# Reading a minibinder's interface with a bacterial histidine kinase

The starting design is an 88-residue helical minibinder that sits across strands and helices of a bacterial histidine kinase.

Target: MDEASIAAAILSGPDAIIAADRDGVVTFWNAGAQRIFGFTAEQAVGESLDLIIPERLRARHWAGWKQVMATGQSRYGTGDLLAVPALRQDGTRISVEFTIHPLRDENGDMAGFAATLRDVTARFEETRQLRRQLAALS

Starting binder: QELNIEDLSFEEMDRILDEVERRIREEFGESGSELFNNGQIFKLLSLIYYYLAAVGRTNEDFLDALRSFVKNESDARKIFRIFESVLQ

Predicted structure:
Amino acid sequence: MDEASIAAAILSGPDAIIAADRDGVVTFWNAGAQRIFGFTAEQAVGESLDLIIPERLRARHWAGWKQVMATGQSRYGTGDLLAVPALRQDGTRISVEFTIHPLRDENGDMAGFAATLRDVTARFEETRQLRRQLAALS
Amino acid sequence: QELNIEDLSFEEMDRILDEVERRIREEFGESGSELFNNGQIFKLLSLIYYYLAAVGRTNEDFLDALRSFVKNESDARKIFRIFESVLQ
């Protein structure tokens, strides 16, 4: 089994995968991303990541993005699992859990990020309901 | 004292995150510390979002996560106190 066959299976699989360039413009958007966010690849590729970022978070996101691209130092993709609010195409608020990986060009310079993502909205709501039930019993 | 986060709505969580960010930038941003550049603030707020949104953790677990993030006991305790005060 070669690496190209494994990569093709993962990229076409059910897990949500996106990539964006240095400017935060979407370059890859698989079927999993369409399921989670609602946008098709044709709608998302070529657009800013703003399409899934709630407006109040955009300044924070882009300030962090700019810092990473300028320094070439990424604290993302250290194995830490990150969670943020996000928006579907229809405006629905969801919680997404993700890891990101730097993309580097042939010179080793930052070219963007790839991410794997999961919609954890239902899991987070279930955990909160269980915690409320436990607190009420004490 | 344990923080009571079980009843927070998403709107309340968003308000808390915004206020915590503001106070962290006031407390640490003037120092010019590289520990709190914009990428690190994003990661810190993601950690806080996990704690608020659903991952059941004690105050001790949260403080330990802050310690691991900043690698400085004094800064971790300052962030924890900011978080506590915003919840009050």

Binder helix 2 lays F42, S46, Y49 and Y50 against a surface centered on target residues L82 to P85. On helix 1, D14, D18 and E21 form salt bridges with an arginine patch made of target R56, R60 and R93. Binder loops reach the target helix bearing F124, R128 and R132.

Nothing here is measured in a lab: every structure is modelled, and every effect is called from the predicted interface. Each candidate is compared with the incumbent, the best design so far. Substitutions are always in the binder, and the residues they contact are the target's.

## E6P + N38P + G39W

Loop residue E6 lies against target R131 and R132, with backbone hydrogen bonds to R128 and R132. At the start of helix 2, N38 grazes Q67 and G39 grazes Y76.

The candidate is favored by the calculation and becomes the incumbent. P6 has no lasting contact, P38 rests on target A63 and Q67, and W39 spreads over Q67, V68, Y76, L82 and I100. Tryptophan plausibly covers nonpolar surface that glycine leaves open, and proline suits a helix's first turn, though their contributions cannot be separated.

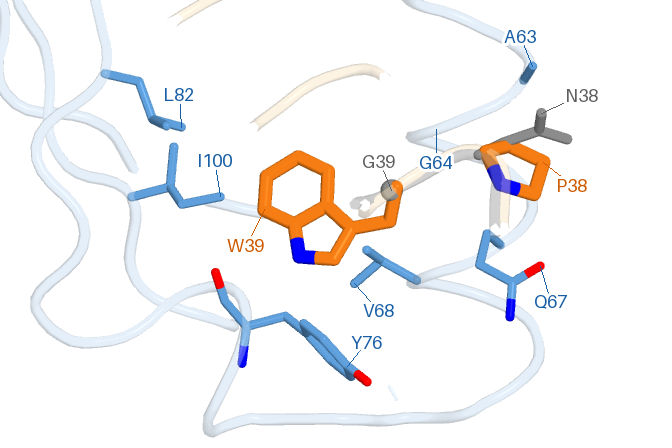
G39W and N38P near target A63, Q67, V68, Y76, L82 and I100, with old side chains gray, new ones orange and target residues blue. Dashes in these pictures mark polar contacts in a single prediction; some don't hold up in repeat predictions, and the text doesn't count them.

## M13H + F42Y + Y49F

M13, on helix 1, brushes target R128. F42 sits against R60, V84 and F98, while Y49 covers A83, V84, P85 and S95 and hydrogen-bonds to R93 and S95.

This combination is predicted to bind much worse, and cannot be placed reliably on the target. Removing Y49's hydroxyl eliminates its side-chain hydrogen bonding, while adding one at 42 may bury a polar group unpaired.

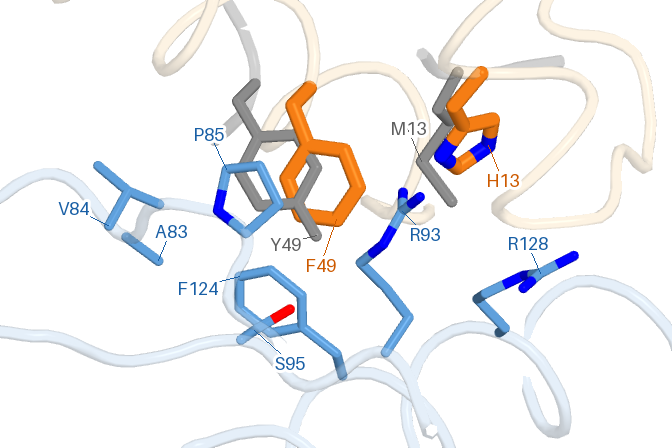
Y49F and M13H with target A83, V84, P85, R93, S95 and R128.

## F42Y + Y49F + A53L

The same aromatic substitutions now accompany one at A53, whose methyl group meets target F124.

The calculation strongly disfavors the set and finds no trustworthy pose. M13H is therefore not needed for such a loss. The shared aromatic changes are suspects, although leucine could also crowd F124.

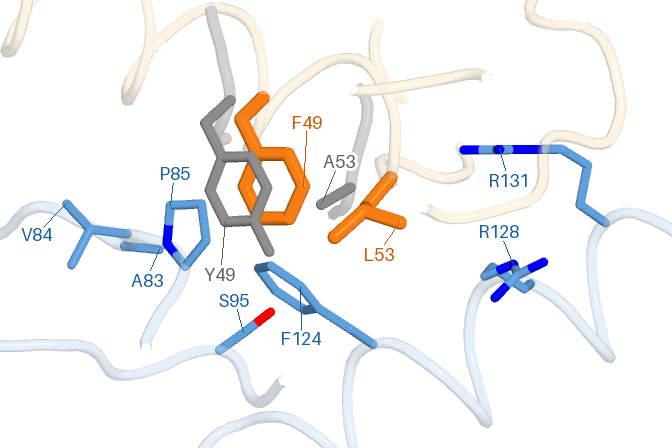
Y49F and A53L with target V84, P85, S95, F124 and R128.

## Q40M + Y49F + G56A

Y49 again gives up the hydroxyl that bonds to target R93 and S95. Q40 has no regular partner, and loop residue G56 skims T127 and R131.

Predicted binding is far worse, with no dependable placement. Y49F is the common thread in these three losses, suggesting that the hydroxyl matters, but it is never tested alone.

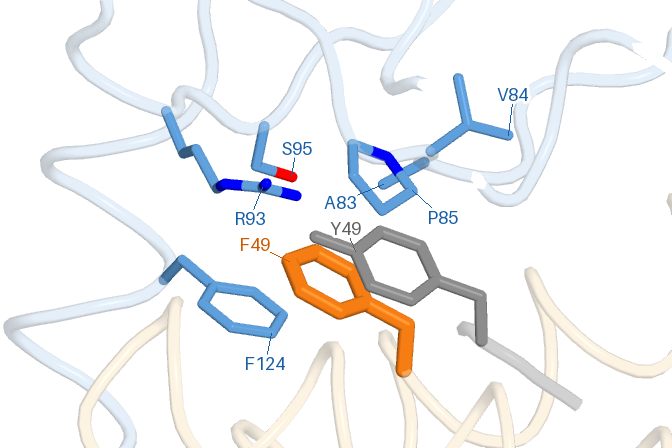
Y49F among target A83, V84, P85, R93, S95 and F124.

## F10D + L45I

F10, on helix 1, leans on target R93 and T121. L45, on helix 2, lies against R60.

The pair is predicted to bind better, and the incumbent takes both. D10 forms salt bridges with target R93 and R128, while I45 keeps the R60 contact. A carboxylate probably suits these arginines better than a phenyl ring, although isoleucine may also contribute.

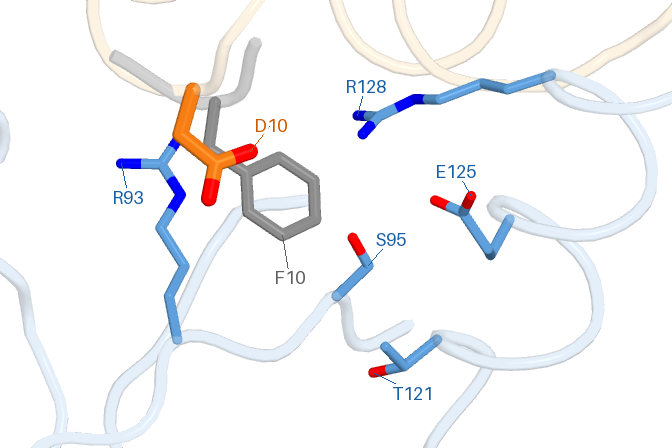
F10D near target R93, T121 and R128.

## N37S

N37, in the loop before helix 2, rests against target Q67.

Serine is favored by the calculation and is carried forward. S37 hydrogen-bonds to Q67, as does the backbone of binder W39, so the shorter side chain seems to allow a better polar fit. Farther away, binder D7 and A54 gain bonds to target R128, while D10 loses its R93 salt bridge.

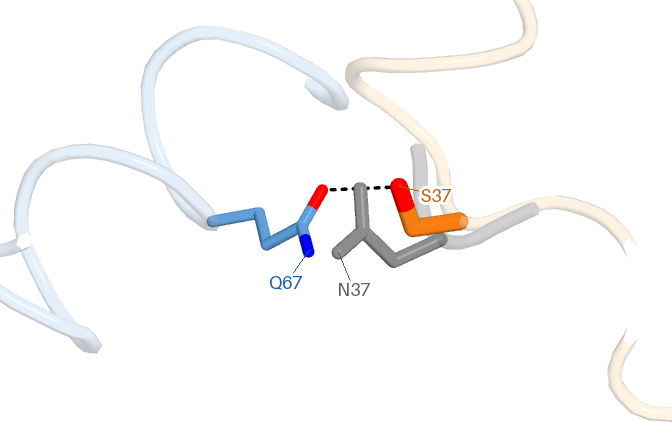
N37S beside target Q67.

## G56M

In the current incumbent, binder G56 only grazes target R128.

Methionine is disfavored by the calculation, so glycine stays. M56 reaches target T127, R131 and L134, but binder A54 loses its backbone bond to R128, V55 leaves R131, and Y49 loses close contact with S95. The added bulk may displace the loop, costing more than it gains.

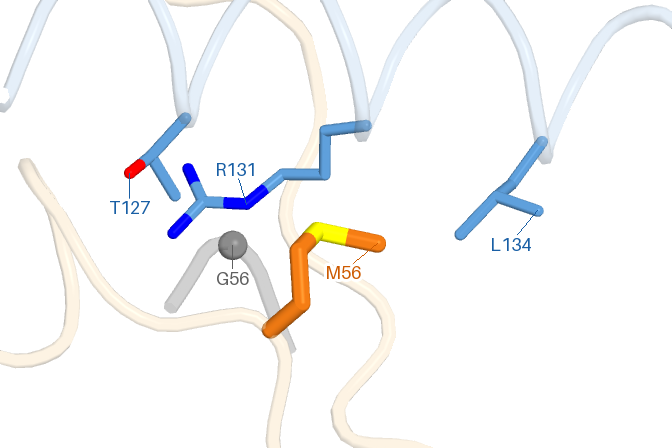
G56M with target T127, R131 and L134, the old binder laid onto the new pose.

## D7N + G56M + F69V

Loop residue D7 forms salt bridges with target R128 and R132. G56 sits lightly against R128, and F69, on helix 3, has no consistent target contact.

The candidate is predicted to bind far worse. N7 still meets R132 but without a charge, M56 merely brushes R131 and L134, and V69 stays off the target. The loss exceeds that of G56M alone, perhaps through the missing charge or poorer packing within the binder.

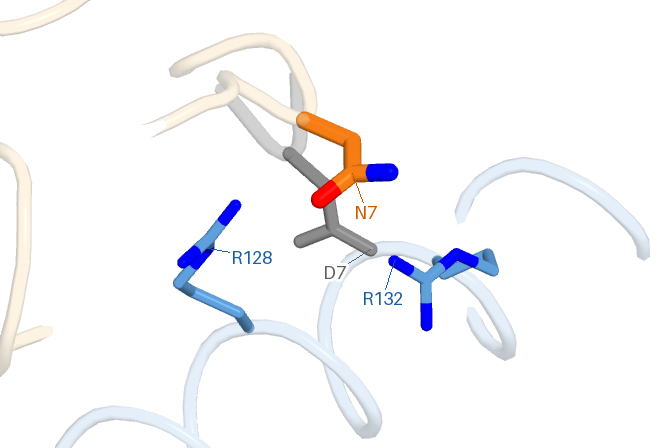
D7N with target R128 and R132, the old binder laid onto the new pose.

## D14M + W39K + I45D

D14 lies against target R56 and pairs with R93. W39 covers V68, Y76, L82 and I100, its backbone bonded to Q67, and I45 contacts R60.

The calculation heavily disfavors these substitutions, and no credible pose emerges. Losing a salt bridge while putting charges at two nonpolar contact positions offers several possible causes.

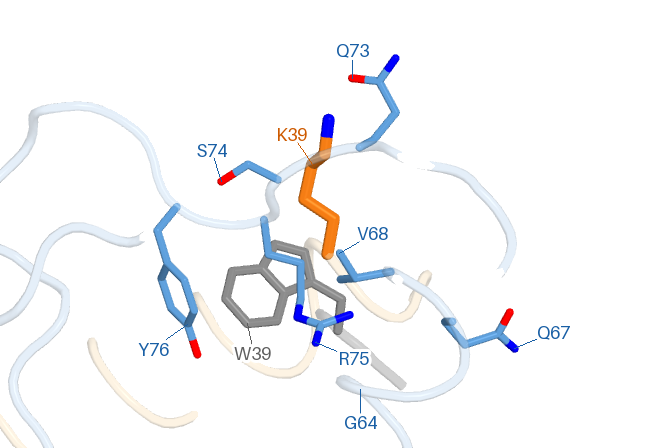
W39K near target G64, Q67, V68 and Y76.

## D14Q + P38Q + L52D

D14 is the partner of target R56 and R93, P38 rests on A63 and Q67, and L52, on helix 2, is just within reach of R128.

Binding is predicted to be much worse, and the placement is uncertain. Glutamine cannot keep D14's salt bridge, and aspartate at 52 may destabilize the helix, but neither explanation is isolated.

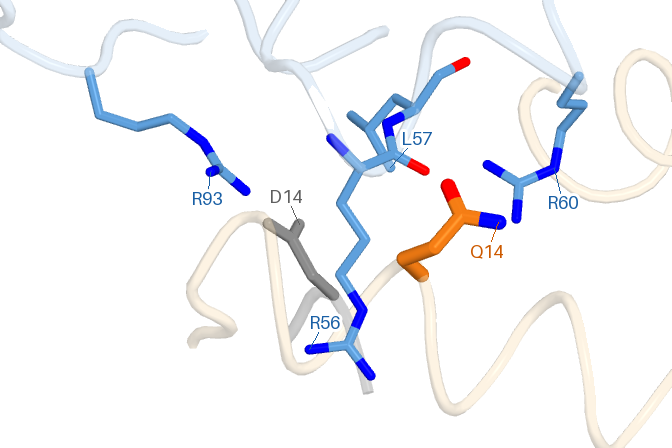
D14Q with target R56, L57, R60 and R93, the variant laid onto the earlier design's pose.

## P6Y + E21Q + K43Y

P6 has no lasting partner. E21 forms a salt bridge with target R60, and K43 forms one with D80 while lying along L82.

This set is strongly disfavored by the calculation, which settles on no reliable arrangement. Removing charge pairs from both binding helices is a plausible cause.

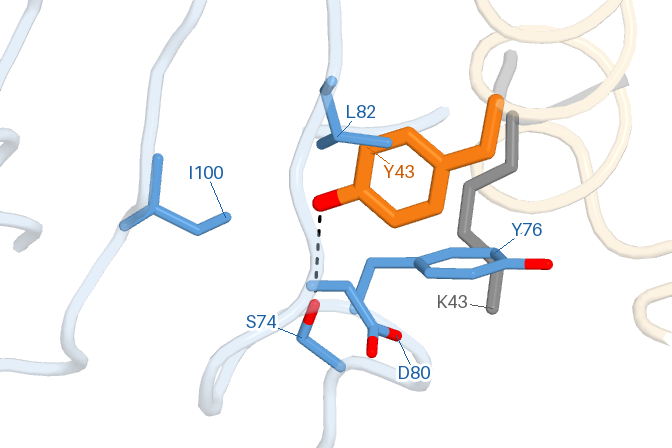
K43Y near target Y76, D80 and L82.

## K43V + G56M

K43 pairs with target D80 and contacts L82, while G56 grazes R128.

The candidate is predicted to bind far worse. The binder shifts, leaving V43 only faintly in contact with L82 and M56 with R131. Since G56M alone costs less, lysine's charge and reach probably matter.

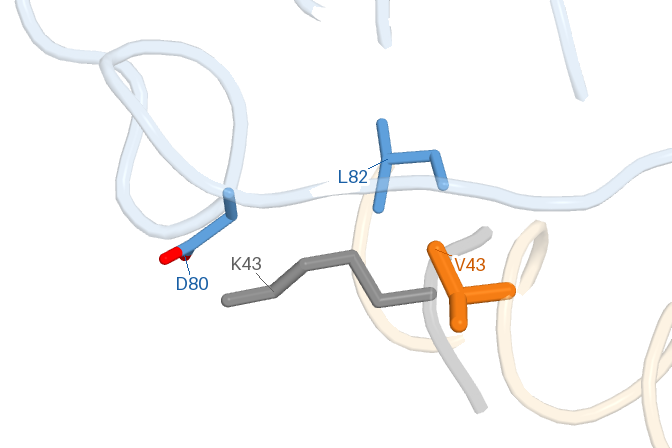
K43V beside target D80 and L82.

## R15A + D18K + Y49D

On helix 1, R15 brushes target R56, and D18 forms salt bridges with R56 and R60. Y49 covers A83 to P85 and hydrogen-bonds to S95.

The calculation disfavors this candidate by a wide margin, and the binder moves. D49 now pairs with target R56 and R93 and meets L57, K18 skims R60, and A15 is off the target. The new salt bridges apparently cannot offset a lost ring and a positive charge facing arginines.

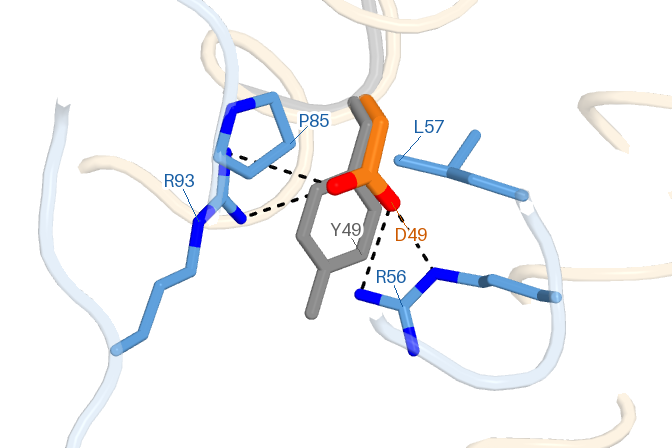
Y49D with target R56, L57, P85 and R93, the old binder laid onto the new pose.

## E73L

Binder E73, on helix 4, has no persistent contact with the target.

Leucine is predicted to bind much worse. It makes no contact either, and small changes elsewhere, including the loss of binder A54's bond to target R128, do not explain so large an effect.

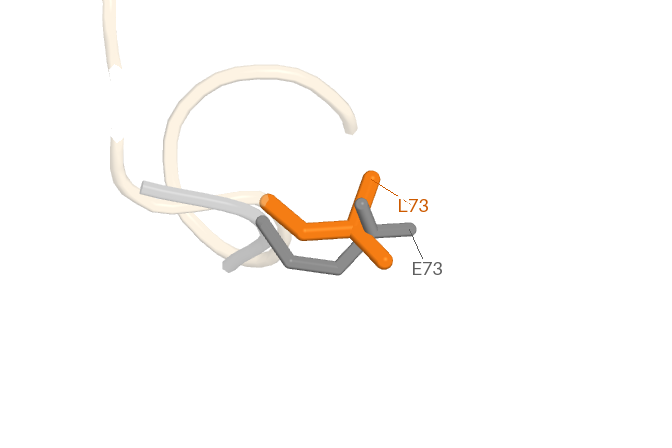
E73L, with the old binder laid onto the new pose and no target residue close enough to draw.

## D14Q + W39H

D14 contacts target R56 and pairs with R93, while W39 spans V68, Y76, L82 and I100.

The pair is sharply disfavored by the calculation. In a shifted pose, Q14 keeps R56 but loses the salt bridge. H39 retains the Q67 backbone bond and the V68 contact, but not Y76, L82 or I100. Histidine looks too small for this patch, though the lost charge may share responsibility.

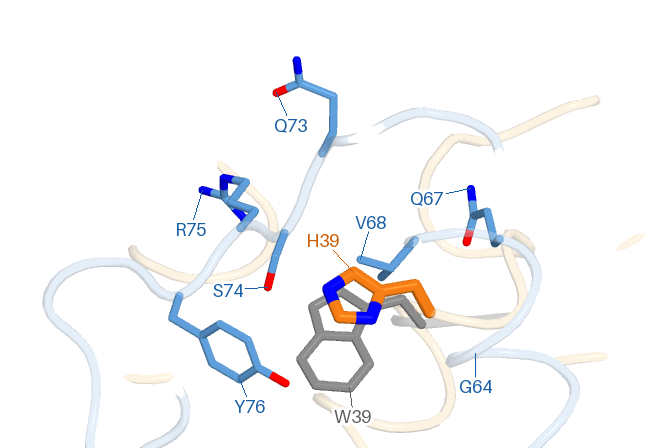
W39H near target G64, Q67, V68 and Y76.

## R15T + L17M + D61S

On helix 1, R15 and L17 lightly touch target R56 and R60, respectively. Binder D61 is in a loop with no regular target contact.

This candidate is predicted to bind better and replaces the incumbent. T15 hydrogen-bonds to target R56, M17 brushes L57, R60 and P85, and S61 stays clear. Binder D10 regains its R93 salt bridge, although D7 and A54 lose their bonds to R128. Threonine may help by removing repulsion between arginines, but the credit belongs to the set.

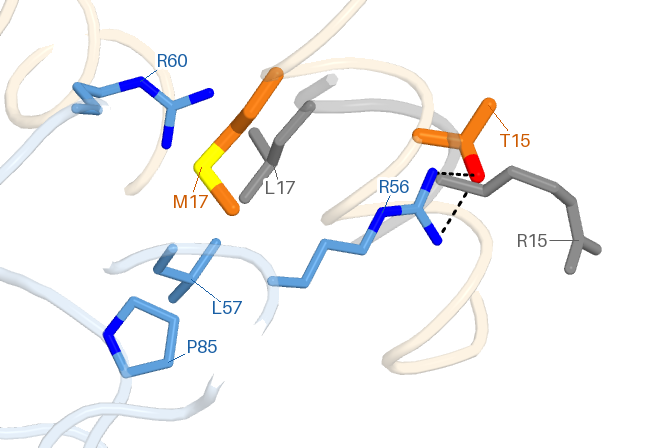
L17M and R15T with target R56, L57, R60 and P85.

## D7N + Q40E + K43V

D7 now pairs with target R132, Q40 has no consistent partner, and K43 still meets D80 and L82.

The calculation strongly disfavors the combination and yields no convincing pose. D7N and K43V each remove a salt bridge, and both appear in earlier large losses, though never alone.

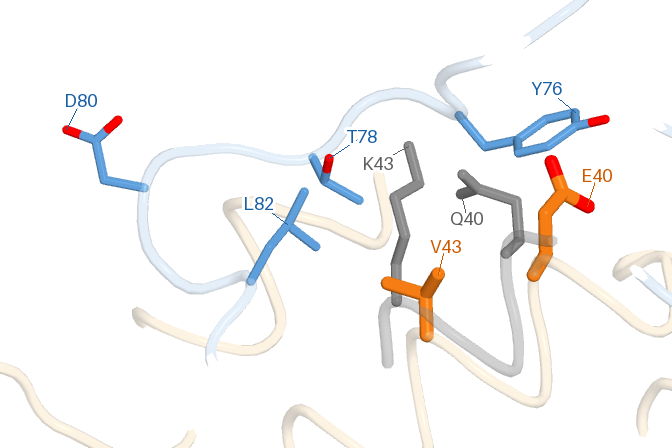
K43V and Q40E near target Y76, T78, D80 and L82.

## The resulting design

The best design carries E6P + F10D + R15T + L17M + N37S + N38P + G39W + L45I + D61S. It is predicted to bind far better than the start, with a confidently modelled interface.

Final binder: QELNIPDLSDEEMDTIMDEVERRIREEFGESGSELFSPWQIFKLISLIYYYLAAVGRTNESFLDALRSFVKNESDARKIFRIFESVLQ

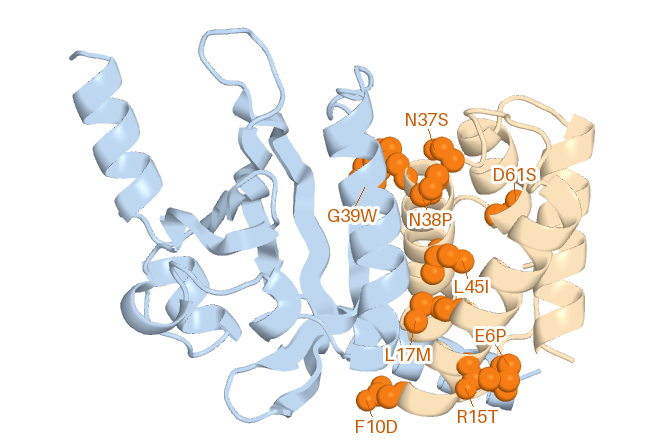
The final complex, with the target pale blue, the binder pale orange and side chains that differ from the start as orange spheres.

## What this target wants

The predictions favor an aromatic center on binder helix 2: W39 over target V68, L82 and I100, F42 against V84 and F98, and Y49 and Y50 hydrogen-bonding to S95 and E97. Serine at binder 37 suits target Q67, and P38 and nonpolar I45 fit alongside.

Around that center, they favor complementary charge. Acidic binder residues at 7, 10, 14, 18 and 21 face target R132, R93, R56 and R60, neutral T15 bonds to R56, and K43 answers target D80.

They argue against shrinking W39, removing Y49's hydroxyl or ring, and neutralizing or reversing the paired charges, although that evidence comes from combined substitutions. Methionine at binder 56 and leucine at 73 are each disfavored alone, so neither extra contact nor distance from the interface makes a substitution safe.